Fitting an antibody to the strands and loop of a DUF4258 domain

A site that mixes greasy side chains with charged ones poses a double problem: a binder must cover the hydrocarbon without stranding the polar groups that it strips of water. The DUF4258 domain-containing protein from Chloroflexota offered such a site, built from strands, loops and a flanking helix. Every structure and every verdict on binding here came from computation, with no experimental measurement behind it.

Target sequence: MSLRDIQERIQTNNYCLTRHALEECRARQIRLQDVKDAVSNGKVIETHVDDWGFDCFLVAGERFKGDVIHVACKIVEDVLQINMVYYPHPHLWEIDRKRKKR

Starting antibody Fv: VH: QVQLVESGPEMRKPGESLKISCKTSGYFGFFFSFAWVRQLPGKGLQWMGIIYRVDGETRYHPSVQGHVTMSTDSSLTTAYLQWSSLKASDTGIYYCARNSSLDRERALFRSWGQGTLVTVSS VL: DIQLTQSPDSLAVSLGERATINCKSSQSLFDSIYNKNLLAWYQHKSGQPPKLLFFWASKRESGVSDRFSGSGSGTDFTLTIDNLQAEDVALYYCQHFLELPANFGQGTKLEIK

The prefixes H: and L: mark the antibody's heavy and light chains, and residues without a prefix belong to the target. Numbering runs sequentially along each chain and follows no antibody scheme.

At the start, the heavy chain's third binding loop, CDR-H3, met the target's loop residues Asp51 and Trp52 and laid H:Leu102 against the strands. Aromatic rings from CDR-H1 rested around Leu58, while the light chain reached Trp52, Phe54 and Lys74. In each round a script mutated the baseline, the best design so far.

Round 1 introduced L:Tyr34Val in CDR-L1, and the variant was less likely to bind, by the model. The tyrosine had lain against Trp52, Phe54, Lys74 and Val76 and formed a hydrogen bond with Lys74. Valine kept only Phe54, and the pose shifted. A short side chain without a hydroxyl probably could neither span this patch nor serve its polar edge. The baseline stood.

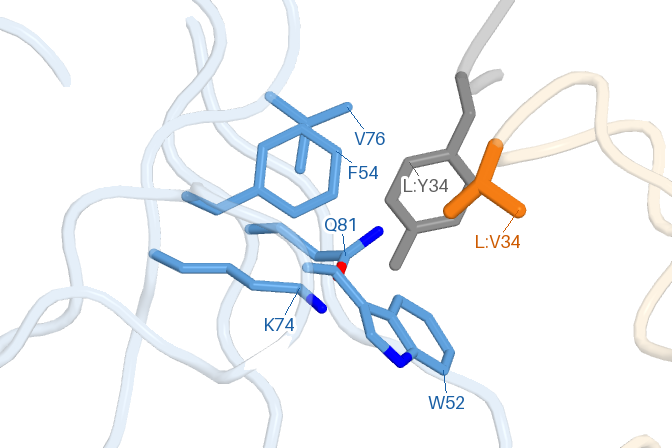
L:Tyr34Val near Trp52, Phe54, Lys74, Val76 and Gln81, with the old side chain gray, the new one orange and target residues blue. Here and below, any dashes link polar atoms that lie close in one sampled model; the text goes by what most predictions agree on, which may be fewer bonds.

Round 2 changed the neighbor, L:Ile33Ala, which the model judged more likely to bind. Isoleucine had only grazed Val76, Glu77 and Gln81, and alanine still brushed the first two. Meanwhile L:Tyr34 gained a hydrogen bond to Gln81 and L:Phe55 met Trp52. Trimming a marginal side chain may have let its neighbors settle closer. This became the baseline.

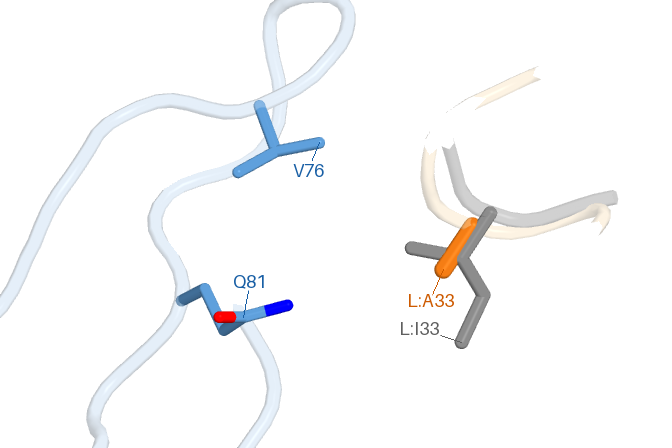
L:Ile33Ala beside Val76 and Gln81.

With L:Tyr34Ser in round 3, binding became far less likely by the model, and the mutation was dropped. All of the tyrosine's packing disappeared, along with its hydrogen bonds to Lys74 and Gln81, leaving serine faintly touching Glu77. A hydroxyl apparently had little value here without the ring that carried it to its partners.

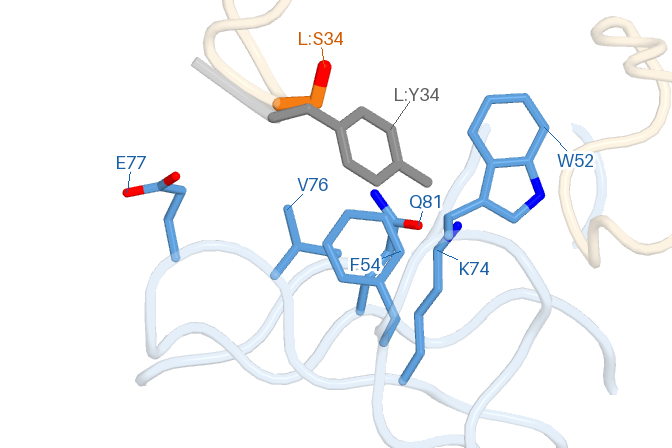
L:Tyr34Ser with Trp52, Phe54, Lys74, Val76, Glu77 and Gln81.

Round 4 tested H:Phe30Leu in CDR-H1, and the predicted likelihood of binding hardly moved. Phenylalanine had rested on Leu58, whereas leucine lay against Asp96 and made a backbone hydrogen bond to Glu46. The exchange seemed roughly even, and phenylalanine stayed.

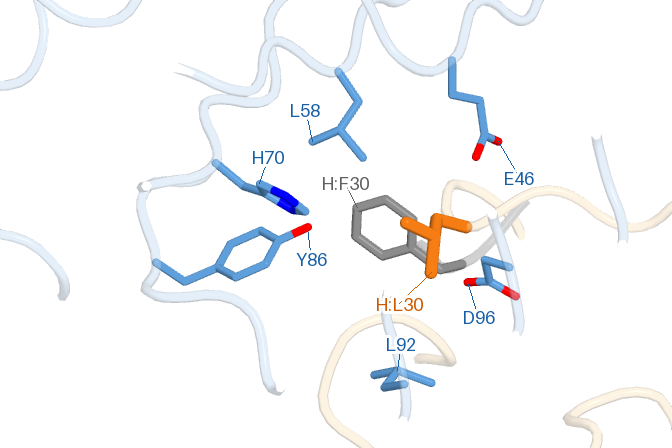
H:Phe30Leu among Glu46, Leu58, His70, Tyr86, Leu92 and Asp96.

H:Phe32His, in round 5, left the design about as likely to bind, by the model. Either ring only skimmed His48, so making this one polar had little contact to improve or spoil. The baseline was unchanged.

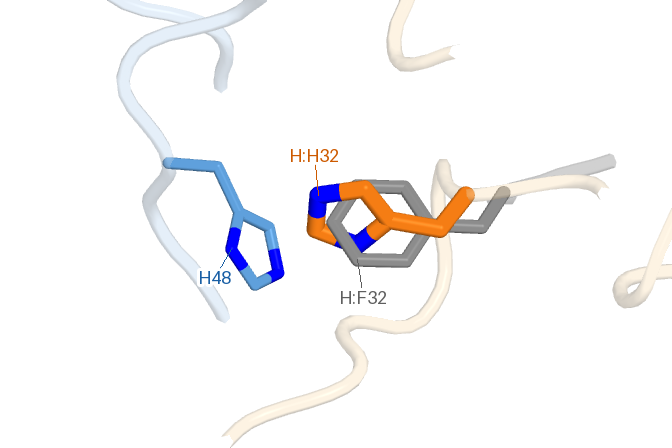
H:Phe32His next to His48.

Round 6 paired H:Leu102Ile with H:Arg106Phe in CDR-H3, and the model rated the result more likely to bind. Isoleucine covered the same strand surface as leucine: Cys56, Ala72, Cys73, Lys74 and Asn83. Phenylalanine took over arginine's contact with Trp52, offering the indole a neutral ring that is cheaper to bury. The pose shifted, and H:Asn99 gained a hydrogen bond to Trp52. Both mutations were carried forward, though their contributions could not be separated.

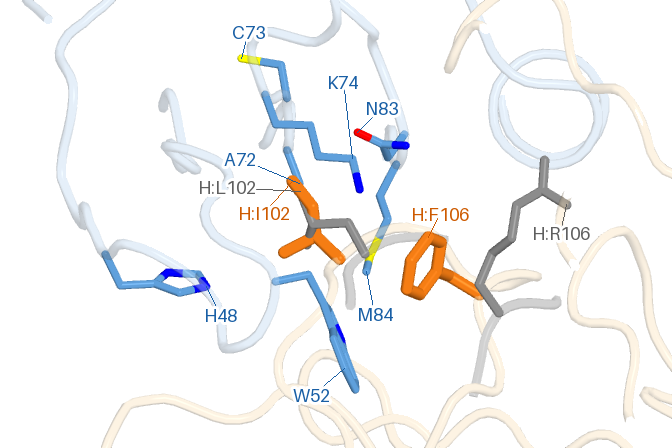
H:Leu102Ile and H:Arg106Phe with His48, Trp52, Ala72, Cys73, Lys74, Asn83 and Met84.

In round 7, H:Phe30Tyr made the antibody far less likely to bind, by the model. Phenylalanine had by now settled against Glu46 and His48. Tyrosine left His48, spread across Ile45, Glu46, Leu58, His70, Leu92 and Asp96, and formed hydrogen bonds with Glu46 and Asp96. Elsewhere, the hydrogen bonds from H:Asn99 to Trp52 and from the H:Ser100 backbone to His48 vanished. The richer local contacts did not explain the result, but a disturbed CDR-H3 might have. The mutation was discarded.

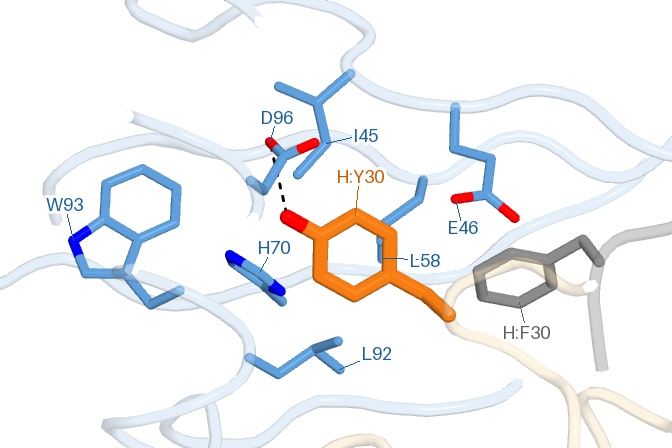
H:Phe30Tyr near Ile45, Glu46, Leu58, His70, Leu92, Trp93 and Asp96, with the old binder laid onto the new pose.

Round 8 brought H:Arg104Ile, with essentially no change in the modelled chance of binding. Arginine had touched His20 and Met84 and formed a salt bridge with Glu24 on the helix. Isoleucine kept only His20, but H:Tyr52 picked up Met84 and H:Arg59 paired with Glu23, perhaps making up the difference. Arginine was retained.

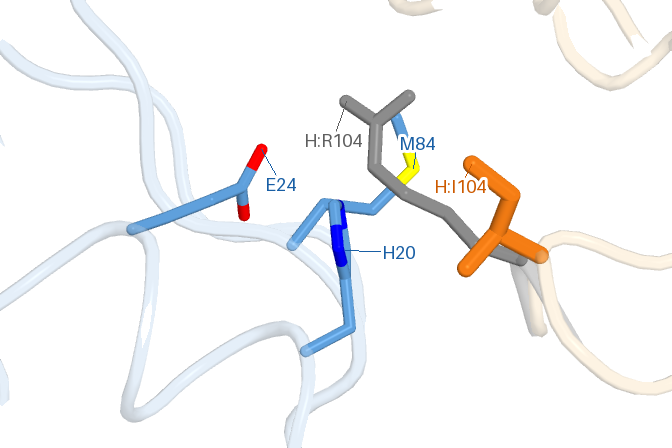
H:Arg104Ile beside His20, Glu24 and Met84.

Round 9 combined H:Ser100Glu, H:Arg110Ile and L:Asn35Arg, a set that the model found far less likely to bind. Serine had engaged His48, Asp50 and Asp51; glutamate kept a backbone hydrogen bond to Asp51 but placed its own negative charge close by. Isoleucine lay against Asp51 and Trp52 without arginine's hydrogen bond to the Asp51 backbone. L:Arg35 did add a salt bridge to Glu77. Adding an acid and removing a base beside Asp51 plausibly outweighed it, although no single cause was isolated. None was kept.

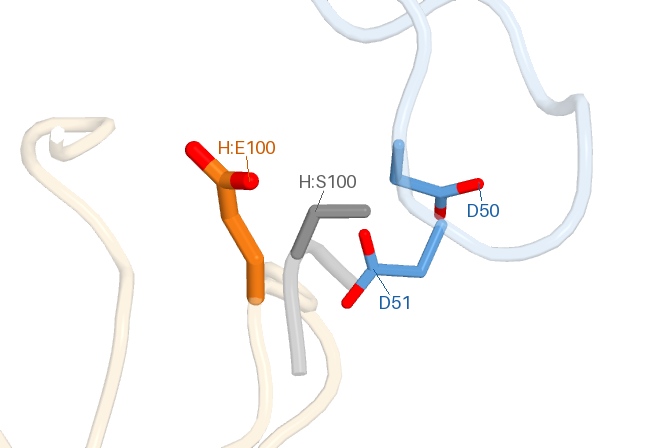
H:Ser100Glu beside Asp50 and Asp51.

Two rings grew in round 10, through H:Phe106Trp and L:Tyr34Trp, and the computed likelihood of binding fell steeply. H:Trp106 still met Trp52. L:Trp34 covered Phe54, Lys74, Val76 and Gln81 but lacked tyrosine's hydrogen bonds to Lys74 and Gln81. That loss fitted the earlier results at this position, though extra bulk at H:106 may also have hurt. The baseline held.

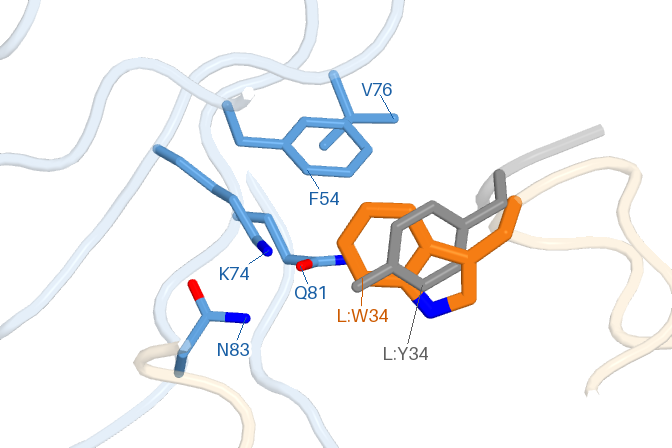
L:Tyr34Trp with Phe54, Lys74, Val76, Gln81 and Asn83.

Round 11 made H:Arg110Tyr alone. By the model, this antibody was much less likely to bind. Tyrosine lay against Asp51 and Trp52 and formed a hydrogen bond with the latter, but arginine's bond to the Asp51 backbone was gone, and H:Asn99 and H:Ser100 lost contacts too. As with isoleucine, packing seemed a poor substitute for a positively charged hydrogen bond donor beside this acidic loop. Arginine remained.

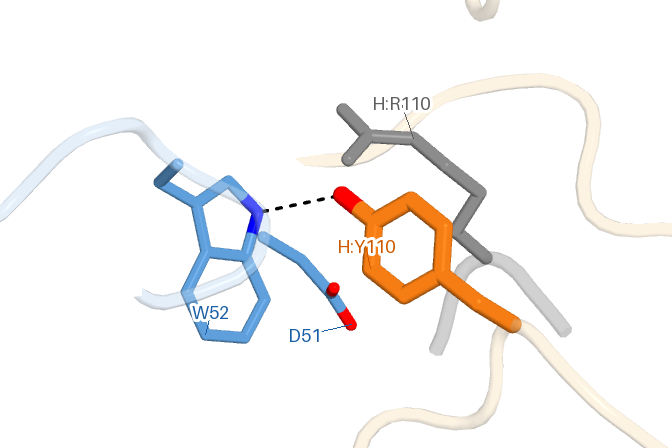
H:Arg110Tyr against Asp51 and Trp52.

In round 12, H:Glu57Lys, H:Ser101Phe and L:Lys36Asn together left binding far less likely in the model. H:Glu57 had sat near the like charge of Glu24, and its replacement touched Arg28. H:Phe101 traded serine's hydrogen bond to Lys74 for contact with Ala72, Met84 and Tyr86, while L:Asn36 lost lysine's faint touch on Glu77. The pose shifted and H:Asn99 released Trp52. The large ring may have displaced CDR-H3, but the blame could not be assigned, and all three were dropped.

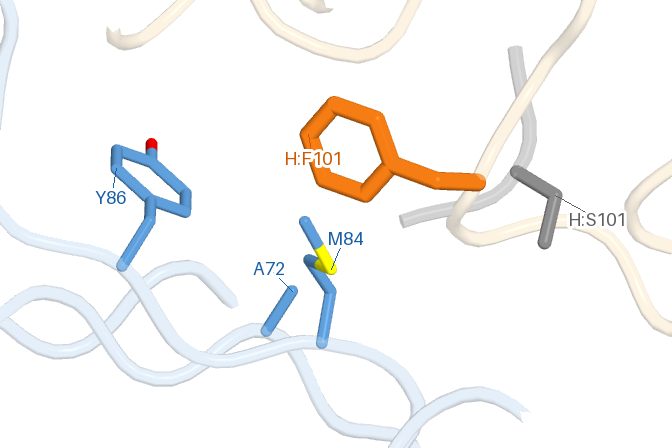
H:Ser101Phe near Ala72, Met84 and Tyr86, with the old binder laid onto the new pose.

Round 13 tried H:Ser100Asn, which was more likely to bind, by the model. Asparagine preserved the backbone hydrogen bond to His48, the contact with Asp50 and the bond to the Asp51 backbone, giving up serine's bond to the Asp51 side chain. The visible gain lay elsewhere: H:Phe30 now reached Thr47 and Cys56 and made its own backbone hydrogen bond to His48. The neutral amide may have helped both loops seat along this strand. It entered the baseline.

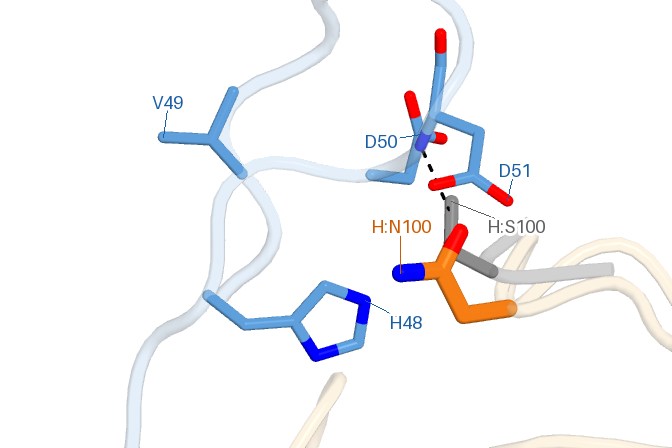
H:Ser100Asn alongside His48, Val49, Asp50 and Asp51.

Round 14 joined H:Val54Asp, H:Glu105Lys and H:Leu108Ile, and the modelled likelihood of binding rose. Valine had only grazed Met84, Tyr86 and Leu92, and aspartate ended up near the like charge of Glu24. Neither residue at H:105 held a steady contact, and isoleucine met Trp52 as leucine had. These contacts did not explain the gain. Elsewhere, H:Arg110 formed a salt bridge with Asp51 and L:Tyr34 regained its bond to Gln81, while salt bridges to Asp96 and Glu24 were lost. All three mutations were carried forward.

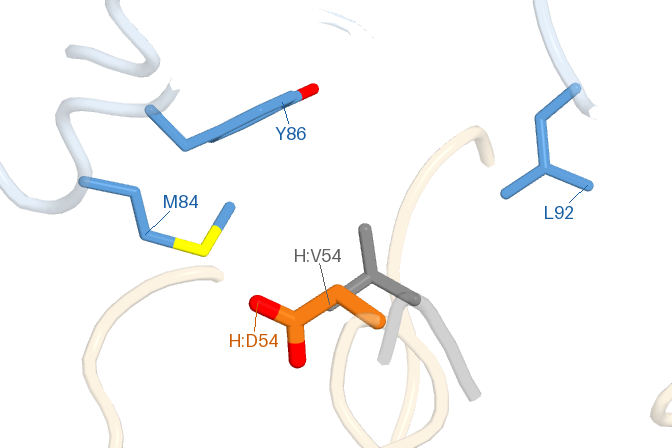
H:Val54Asp with Met84, Tyr86 and Leu92.

Round 15 applied H:Phe30Tyr to this newer baseline, and the model scored it less likely to bind. Phenylalanine had nestled among Glu46, Thr47, His48, Cys56, Phe57 and Leu58, with a backbone hydrogen bond to His48. Tyrosine made only glancing contact with Glu46, Tyr86 and Asp96. In both tests it had abandoned His48, suggesting that the added hydroxyl did not suit that seat. Phenylalanine stayed.

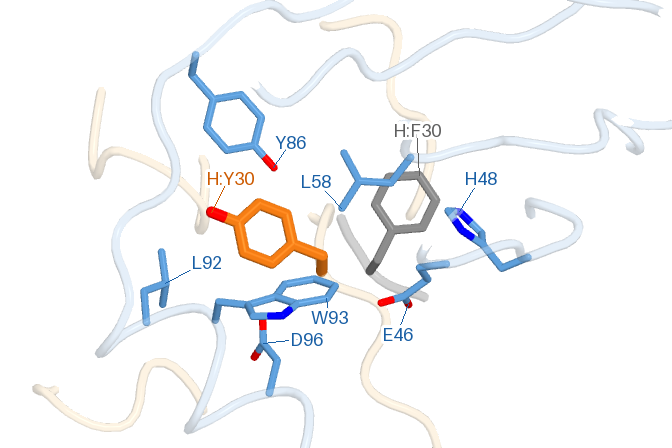
H:Phe30Tyr among Glu46, His48, Leu58, Tyr86, Leu92, Trp93 and Asp96.

Round 16 combined H:Phe30Ile, H:Asn100Ser and H:Ile102Asp, and binding was far less likely, by the model. H:Ile30 merely brushed Leu58, and H:Ser100 bonded to Asp51 but lacked asparagine's hold on His48 and Asp50. H:Asp102 gained a salt bridge to Lys74 and a hydrogen bond to Asn83, yet left Cys56, Ala72 and Cys73 and approached the like charge of Asp50. The pose shifted and H:Arg110 lost its salt bridge. The polar gains probably could not repay the lost packing, though each mutation's share was unknown. The set was rejected.

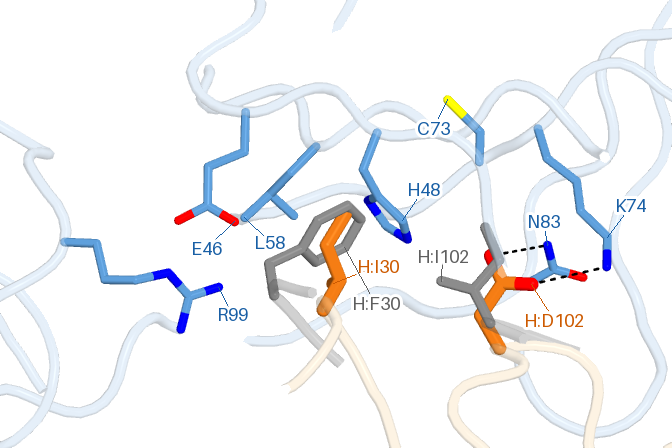
H:Ile102Asp and H:Phe30Ile with Glu46, His48, Leu58, Cys73, Lys74, Asn83 and Arg99.

The best design overall came from round 14 and carried L:Ile33Ala, H:Val54Asp, H:Ser100Asn, H:Leu102Ile, H:Glu105Lys, H:Arg106Phe and H:Leu108Ile. By the model it was far more likely to bind than the starting antibody, and its interface was predicted with confidence.

Final antibody Fv: VH: QVQLVESGPEMRKPGESLKISCKTSGYFGFFFSFAWVRQLPGKGLQWMGIIYRDDGETRYHPSVQGHVTMSTDSSLTTAYLQWSSLKASDTGIYYCARNNSIDRKFAIFRSWGQGTLVTVSS VL: DIQLTQSPDSLAVSLGERATINCKSSQSLFDSAYNKNLLAWYQHKSGQPPKLLFFWASKRESGVSDRFSGSGSGTDFTLTIDNLQAEDVALYYCQHFLELPANFGQGTKLEIK

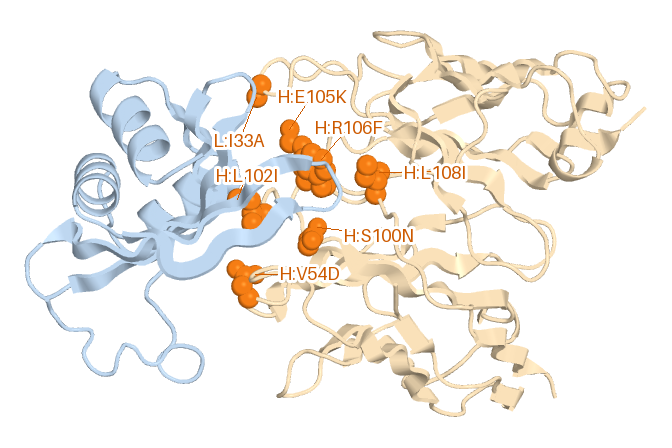
The whole final complex, with the target pale blue, the binder pale orange and side chains that differ from the start shown as orange spheres.

For this target, the predictions favored tyrosine at L:34, covering Phe54 and Val76 while bonding to Lys74 and Gln81, with a small neighbor at L:33. At the Asp50 to Trp52 stretch they favored arginine at H:110 and neutral asparagine at H:100. Phenylalanine at H:30 suited the strands around His48, although leucine did as well on an early baseline. With less certainty, because they arrived in groups, the favored designs placed a branched hydrocarbon at H:102 over Cys56, Ala72 and Cys73, and hydrophobic side chains at H:106 and H:108 against Trp52. H:32 and H:104 tolerated the replacements tried.

The predictions argued against shrinking L:34, adding a hydroxyl at H:30 and replacing H:Arg110. Acids at H:100 or H:102, a large ring at H:101 and tryptophan at L:34 or H:106 were also suspect, though tested only in combination. Designs that bought a new salt bridge or broader local packing while loosening the hold on His48, Asp51 and Trp52 repeatedly fared worse in the model.